The target was RNA 2',3'-cyclic phosphodiesterase from Pseudonocardiaceae.

Target sequence: MSLFSAIFPPEDVVEELRDALRPYRAAHPRLRWQDPARWHVTIRFFGEAEPAGQLAGLDRVTAPVLRLRGSGAFHRVLWIGVDGALAELGEAAHVPPDWRPHLPVARGAVLPRVEFTGREWTATEVALVSSHPAQGYSVLDRVPLSTSDA

Starting nanobody, numbered sequentially along the chain: EVQLVESGGGVVQPGGSLRLSCAASGFIYRLSYSYWYRQAAGIERELIASITSGGTTKYADSVKGRFTISRDNSENTMYLQMNSLRAEDTGLYYCVKKFVELIGGRLLWEDYHWGQGTLVTVSS

Predicted structure:
Amino acid sequence: MSLFSAIFPPEDVVEELRDALRPYRAAHPRLRWQDPARWHVTIRFFGEAEPAGQLAGLDRVTAPVLRLRGSGAFHRVLWIGVDGALAELGEAAHVPPDWRPHLPVARGAVLPRVEFTGREWTATEVALVSSHPAQGYSVLDRVPLSTSDA
Amino acid sequence: EVQLVESGGGVVQPGGSLRLSCAASGFIYRLSYSYWYRQAAGIERELIASITSGGTTKYADSVKGRFTISRDNSENTMYLQMNSLRAEDTGLYYCVKKFVELIGGRLLWEDYHWGQGTLVTVSS
Repeated sequence: MSLFSAIFPPEDVVEELRDALRPYRAAHPRLRWQDPARWHVTIRFFGEAEPAGQLAGLDRVTAPVLRLRGSGAFHRVLWIGVDGALAELGEAAHVPPDWRPHLPVARGAVLPRVEFTGREWTATEVALVSSHPAQGYSVLDRVPLSTSDA
Repeated sequence: EVQLVESGGGVVQPGGSLRLSCAASGFIYRLSYSYWYRQAAGIERELIASITSGGTTKYADSVKGRFTISRDNSENTMYLQMNSLRAEDTGLYYCVKKFVELIGGRLLWEDYHWGQGTLVTVSS
């Protein structure tokens, strides 16, 4: 179906963001809020491409330290910003030069500004995900990112 | 609010034909992927046909050569032409649309909607 590569935040980061979003969800019940289990940072969107080889070379990328911070809106999507050293991963994944990592959380007509600064976390792997209408997300492959030996 | 309404189901003899329609409302400008699923009693939903925004089609082996997915010029209606129908084609047929919104070639949002289904019965 739709194929993409992504980083999924760990459970403690998801819980932190879920708690921070609770008052916004209560104040904006008409928005379509994304299931926290589906929160991700897309690296690359492949569309209907074949899955083989799409994570090639990423195992050499140093696992970045990331932080969810701030928010923005584009068209009708509310996203949470992502801070961290993602340039190496972007280059290895052949992401377009204007890549701006984000984590979408809601869709709708009237989007709030979310004030949020999350904890730091290490992105330890990239997942290759197939999106299906019936089953939702299926992880087809994972590649661990390199840990620093410094 | 996106709504999908299927029509064209009914009872038909083996070897017959039906044309299903799926009318969509509430969306205009997004990249969309369109699908037909079917579900026989006691079985999981089966993807039988798909068509991309660019017009590329795919079919399950069970229907290949007999079924044709298409859409009209308005992009608001999708069709499934079903020929040479068999008893095993009996089931509830769903249209599904997935909307993909990109920013700079990157995934911003992905969302999908299901119709209520239209019943096809192939019986002597």

All structures and effects on binding described here were predicted by a model, and none was measured in a lab.

The first variant carried the binder swaps Y35F and W109H. In CDR1, Y35 had rested against target M1 and P133, while W109 in CDR3 had nestled among target Q34, V77 and P104 through R107. With these swaps, binding was expected to fall sharply, and the model could not place the binder reliably. Histidine probably filled too little of tryptophan's space, though the lost tyrosine hydroxyl may also have mattered.

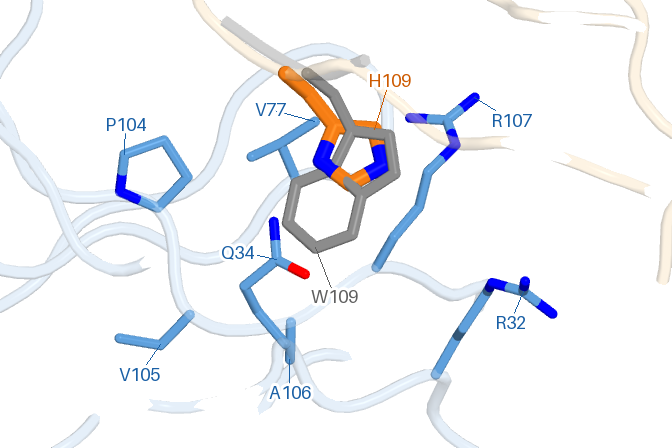
W109H near target Q34, V77 and P104 through R107, with the old side chain gray, the new one orange and target residues blue. In every panel, a dashed line is a polar contact in that particular model; the text goes by what most predictions agree on, which may be fewer bonds.

Next came I103S and Y112G, at CDR3 positions that had touched target F74 and P133, respectively. Against the parent sequence, still the starting design, this was predicted to be a far poorer binder. No dependable binding arrangement emerged. Both swaps removed nonpolar surface, plausibly leaving those target rings uncovered.

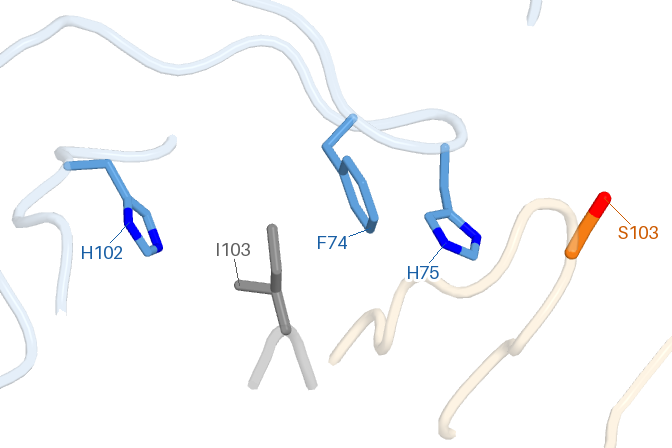
I103S laid onto the earlier design's pose, with target F74, H75 and H102.

L102W and L108I changed CDR3 leucines, the first lying against target F45 and the second against F74 and V77. I read the prediction as a large loss for binding. The variant's contacts were uncertain, but tryptophan's bulk or isoleucine's branch near the backbone could have spoiled the fit.

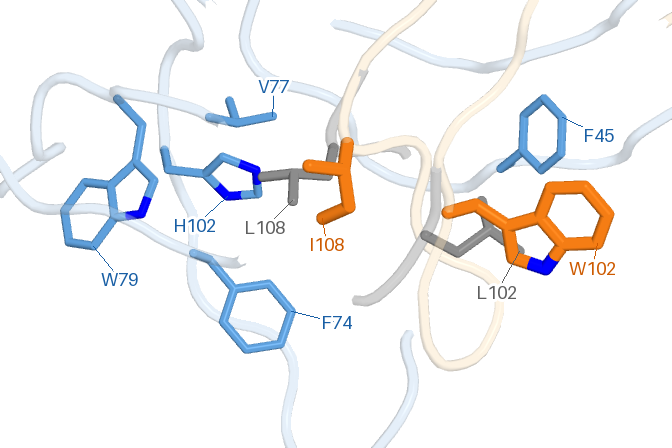
L108I and L102W with target F45, F74, V77, W79 and H102.

Another variant combined R30Y in CDR1 with V96L and G104N in CDR3. Of the old residues, only V96 had made a steady contact, with target P133. Predicted affinity worsened, and the binder's placement became unclear. Leucine may have crowded P133, or the loop may have needed glycine's flexibility.

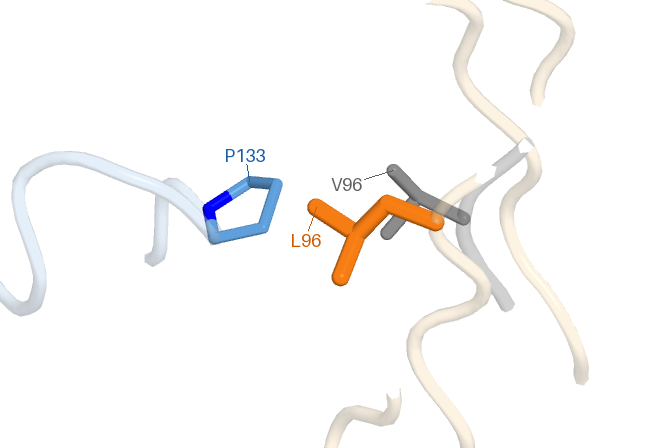
V96L beside target P133.

R106L and E110S replaced a CDR3 arginine that had leaned on target W99 and a glutamate that had hydrogen-bonded to target S131. The model's verdict was weaker binding, with no trustworthy view of the complex. Leucine's side chain offered no hydrogen bonds, and serine may have been too short to reach glutamate's partner.

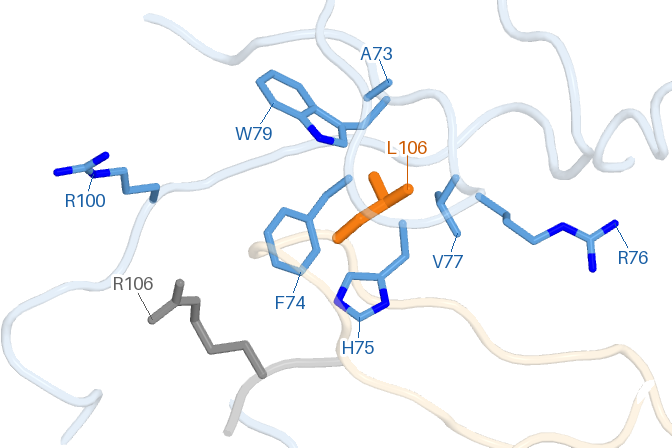
R106L laid onto the earlier design's pose, with target A73 through V77, W79 and R100.

G105E and L107V also fell in CDR3, where G105 had grazed target F45 and L107 had sat against F4, T42 and F45. Binding was expected to decrease relative to the parent sequence. The model did not settle on a complex, so valine's shorter reach and a new charge beside an aromatic ring were only possible explanations.

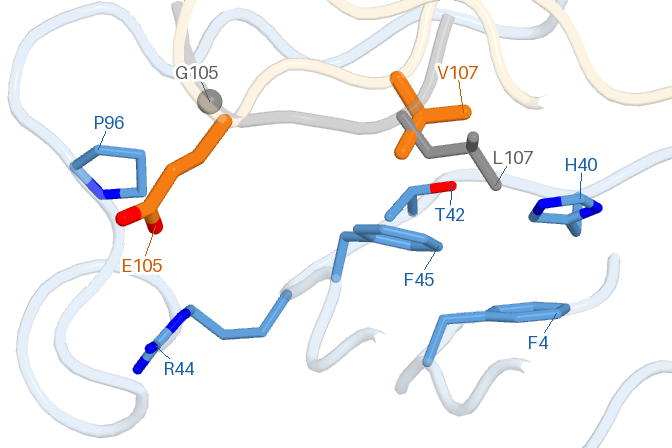
L107V and G105E with target F4, H40, T42, R44, F45 and P96.

Y33L in CDR1 came with G104A and R106K. Y33 had brushed target F45, G47 and E48, binder G104 had lacked a steady partner, and R106 had touched target W99. Against the parent sequence, predicted binding was about unchanged, and the swaps were not kept. L33 skimmed target M1 and E48, A104 stayed free, and K106 met target P96. Gains elsewhere, including binder L108 against target H102, may have offset losses such as binder V100 against target F45.

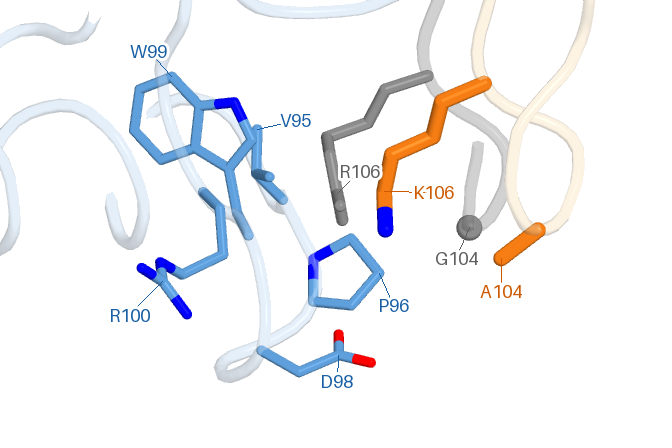
R106K and G104A with target V95, P96, D98, W99 and R100.

R106Q and L107I revisited the arginine on target W99 and the leucine on target F4, T42 and F45. As I saw it, the prediction was a gain for binding, and this variant became the parent sequence. Q106 lay against target T42, W99 and H102, hydrogen-bonding to W99, H102 and the R100 backbone. I107 still touched target F4 and F45, and its backbone hydrogen-bonded to T42. Binder E110 also gained a hydrogen bond to target Y137. Glutamine's amide, both a donor and an acceptor, probably suited this polar patch, although neither swap was tested alone.

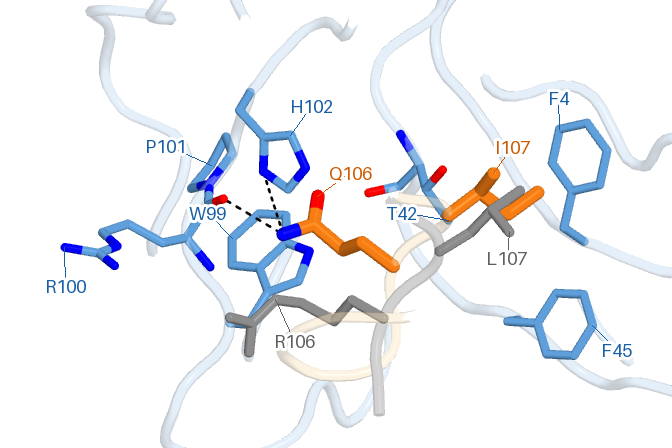
R106Q and L107I with target F4, T42, F45 and W99 through H102.

On that background came K98T, I107G and L108V, all in CDR3. K98 had hydrogen-bonded to target S2 and the S131 backbone, I107 had engaged target F4, T42 and F45, and L108 had covered target F74 and V77. Computed affinity dropped. T98 and G107 only grazed target P133 and H102, respectively, while V108 shifted to target F45. A backbone hydrogen bond between binder G105 and target F45 also vanished, suggesting that the smaller side chains had let the loop slip.

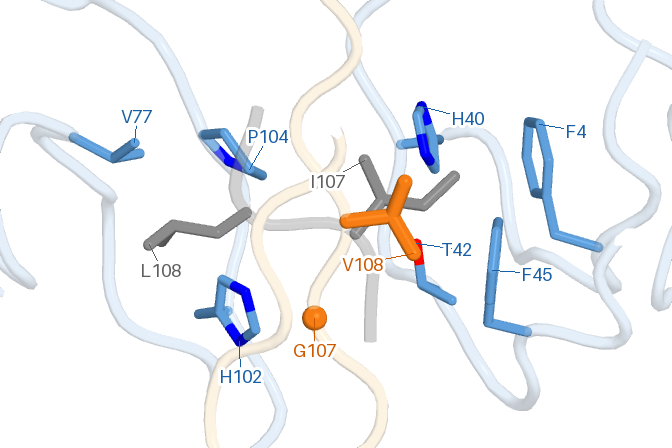
L108V and I107G with target residues including F4, T42, F45, V77 and H102.

The next variant joined T52S in CDR2 with I103L and Y112T. T52 had touched target E48, and I103 target F74. Y112, in this parent sequence, had hydrogen-bonded to target S131 and rested on H132 and P133. The swaps were predicted to make the nanobody bind better, and all were carried forward. S52 and T112 kept contact with target E48 and P133, while L103 reached target H102 as well as F74. Binder L31 met target F45, and binder K98 added a hydrogen bond to target S131. Unlike the earlier serine and glycine at 103 and 112, leucine and threonine may have retained enough bulk to pack well, but the credit belonged to the set.

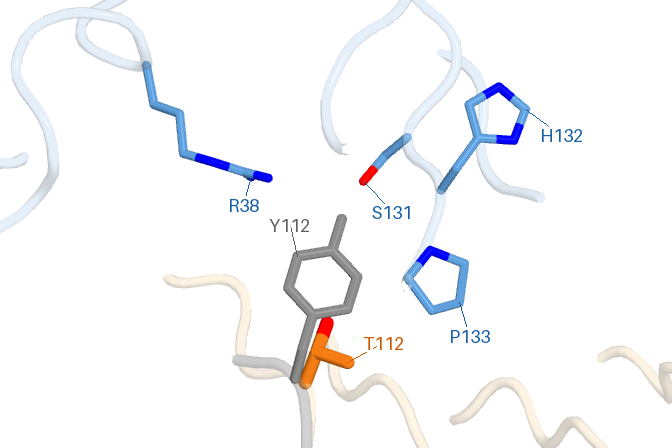
Y112T with target R38, S131, H132 and P133.

Y35L, S52Y and L102F touched every CDR. Y35 had contacted target M1 and P133, S52 target E48, and L102 target F45. Once these swaps were in, binding was expected to drop steeply, and the binder had no reliable position. New rings may have been too bulky at 52 and 102, or the old ring may have been missed at 35.

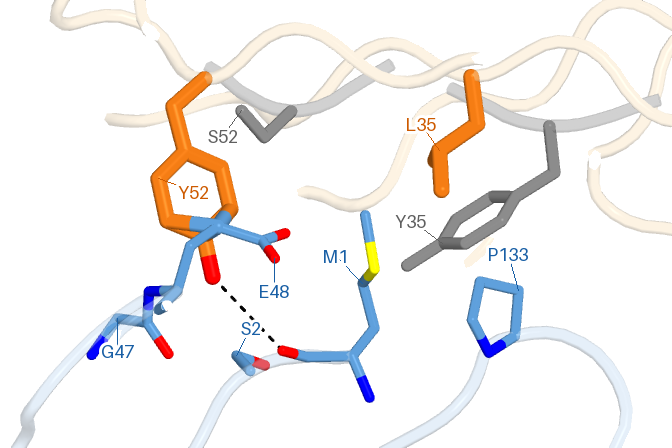
S52Y and Y35L with target M1, S2, G47, E48 and P133.

L102F then appeared with D111F, replacing the leucine on target F45 and a CDR3 aspartate that had formed a salt bridge with target R32. Against the parent sequence, the pair was predicted to leave a much poorer binder. F102 still touched target F45, but F111 lay against target R107 and the salt bridge was gone. Hydrogen bonds from binder E101 to target H75 and binder G105 to target F45 also disappeared. Losing the charge pair was a likely cost, though the ring at 102 may have displaced the loop too.

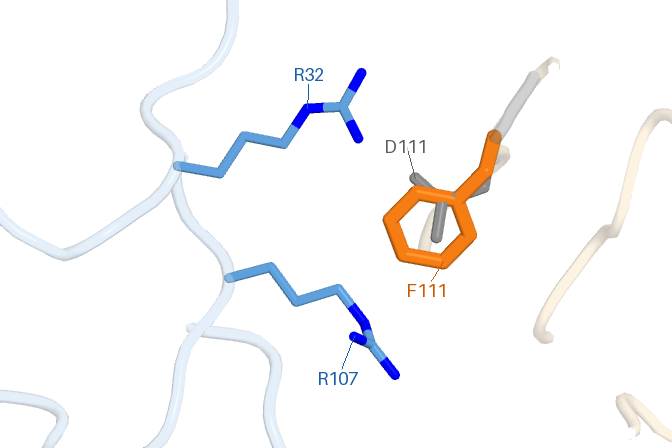
D111F with target R32 and R107.

L103P came with I107L, a return to the starting residue. L103 had touched target F74 and H102, and I107 had engaged target F4, F45 and T42. To my eye, the modelled result was a loss for binding. P103 kept only target F74, and L107 touched target F4, T42 and F45 without the backbone hydrogen bond. Binder G105 lost its backbone bond to target F45 as well. Proline's rigidity, the changed branching at 107, or both may have reshaped the loop.

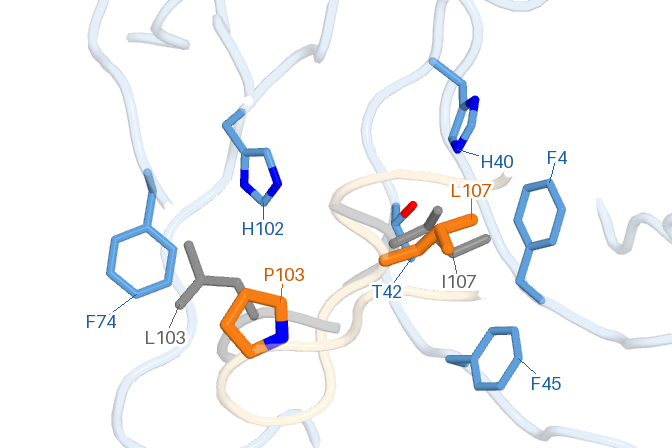
I107L and L103P with target F4, H40, T42, F45, F74 and H102.

W109Q and E110R changed neighbors in CDR3. W109 had filled the space by target Q34, V77 and P104 through R107, while E110 had formed a salt bridge with target R38 and hydrogen bonds to S131 and Y137. Predicted affinity worsened greatly, and no credible complex emerged. Likely causes were the missing tryptophan ring and a positive charge placed near the target's arginine.

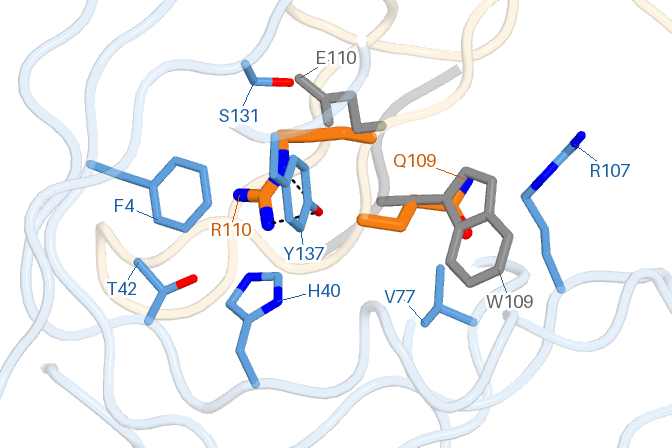
W109Q and E110R with target residues including V77, R107, S131 and Y137.

R30D in CDR1 and S53P in CDR2 replaced residues that had made no lasting contact with the target. The model marked this variant as binding better, and it became the parent sequence. D30 still had no steady partner, and P53 only brushed target E48. Nearby, however, binder Y29 now lay against target R107 and hydrogen-bonded to it, while binder Y33 settled onto target F45. The swapped residues' own contacts did not explain the gain, which may have come from altered loop shape or less repulsion from the target's arginines.

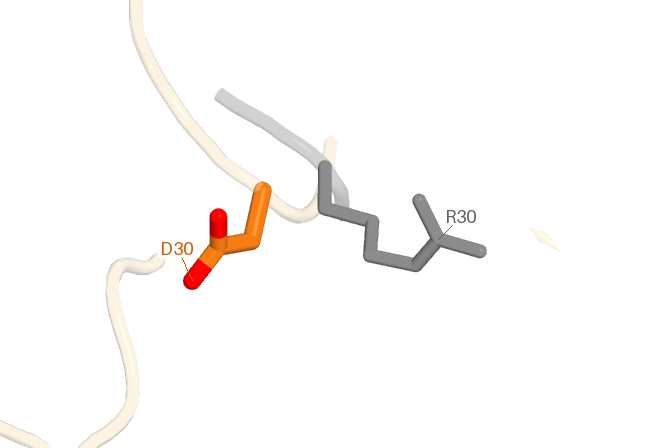
R30D, with no target residue close enough to be drawn.

That variant was the best overall. It carried R30D, T52S, S53P, I103L, R106Q, L107I and Y112T, and was predicted to bind far better than the starting nanobody.

Final sequence: EVQLVESGGGVVQPGGSLRLSCAASGFIYDLSYSYWYRQAAGIERELIASISPGGTTKYADSVKGRFTISRDNSENTMYLQMNSLRAEDTGLYYCVKKFVELLGGQILWEDTHWGQGTLVTVSS

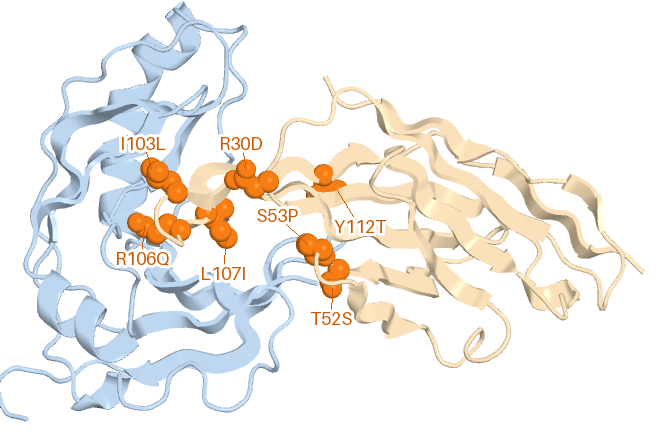
The whole final complex, with the target pale blue, the binder pale orange and side chains that differ from the start as orange spheres.

Overall, the predictions favored an interface carried by CDR3, with a closely fitted hydrophobic core. That meant binder L102 and I107 on target F45, binder L103 and L108 on target F74, and the broad ring of W109 against target V77 and P104 through R107. Around the core, they favored matched polar groups: an amide at binder 106 for the target's T42 and R100 backbones, lysine at 98 for target S2 and S131, and acids at 101, 110 and 111 facing target R107, R38 and R32, respectively. Binder tyrosines at 29, 33 and 35 extended the contact surface, and small hydroxyl-bearing residues sufficed at 52 and 112.

The predictions disfavored variants that replaced binder W109, put an aromatic ring at 102, shrank 107, changed L108, placed serine or proline at 103, or removed the acids at 110 and 111. Because every swap came with others, these were patterns across variants, and the cost of any single swap remained uncertain.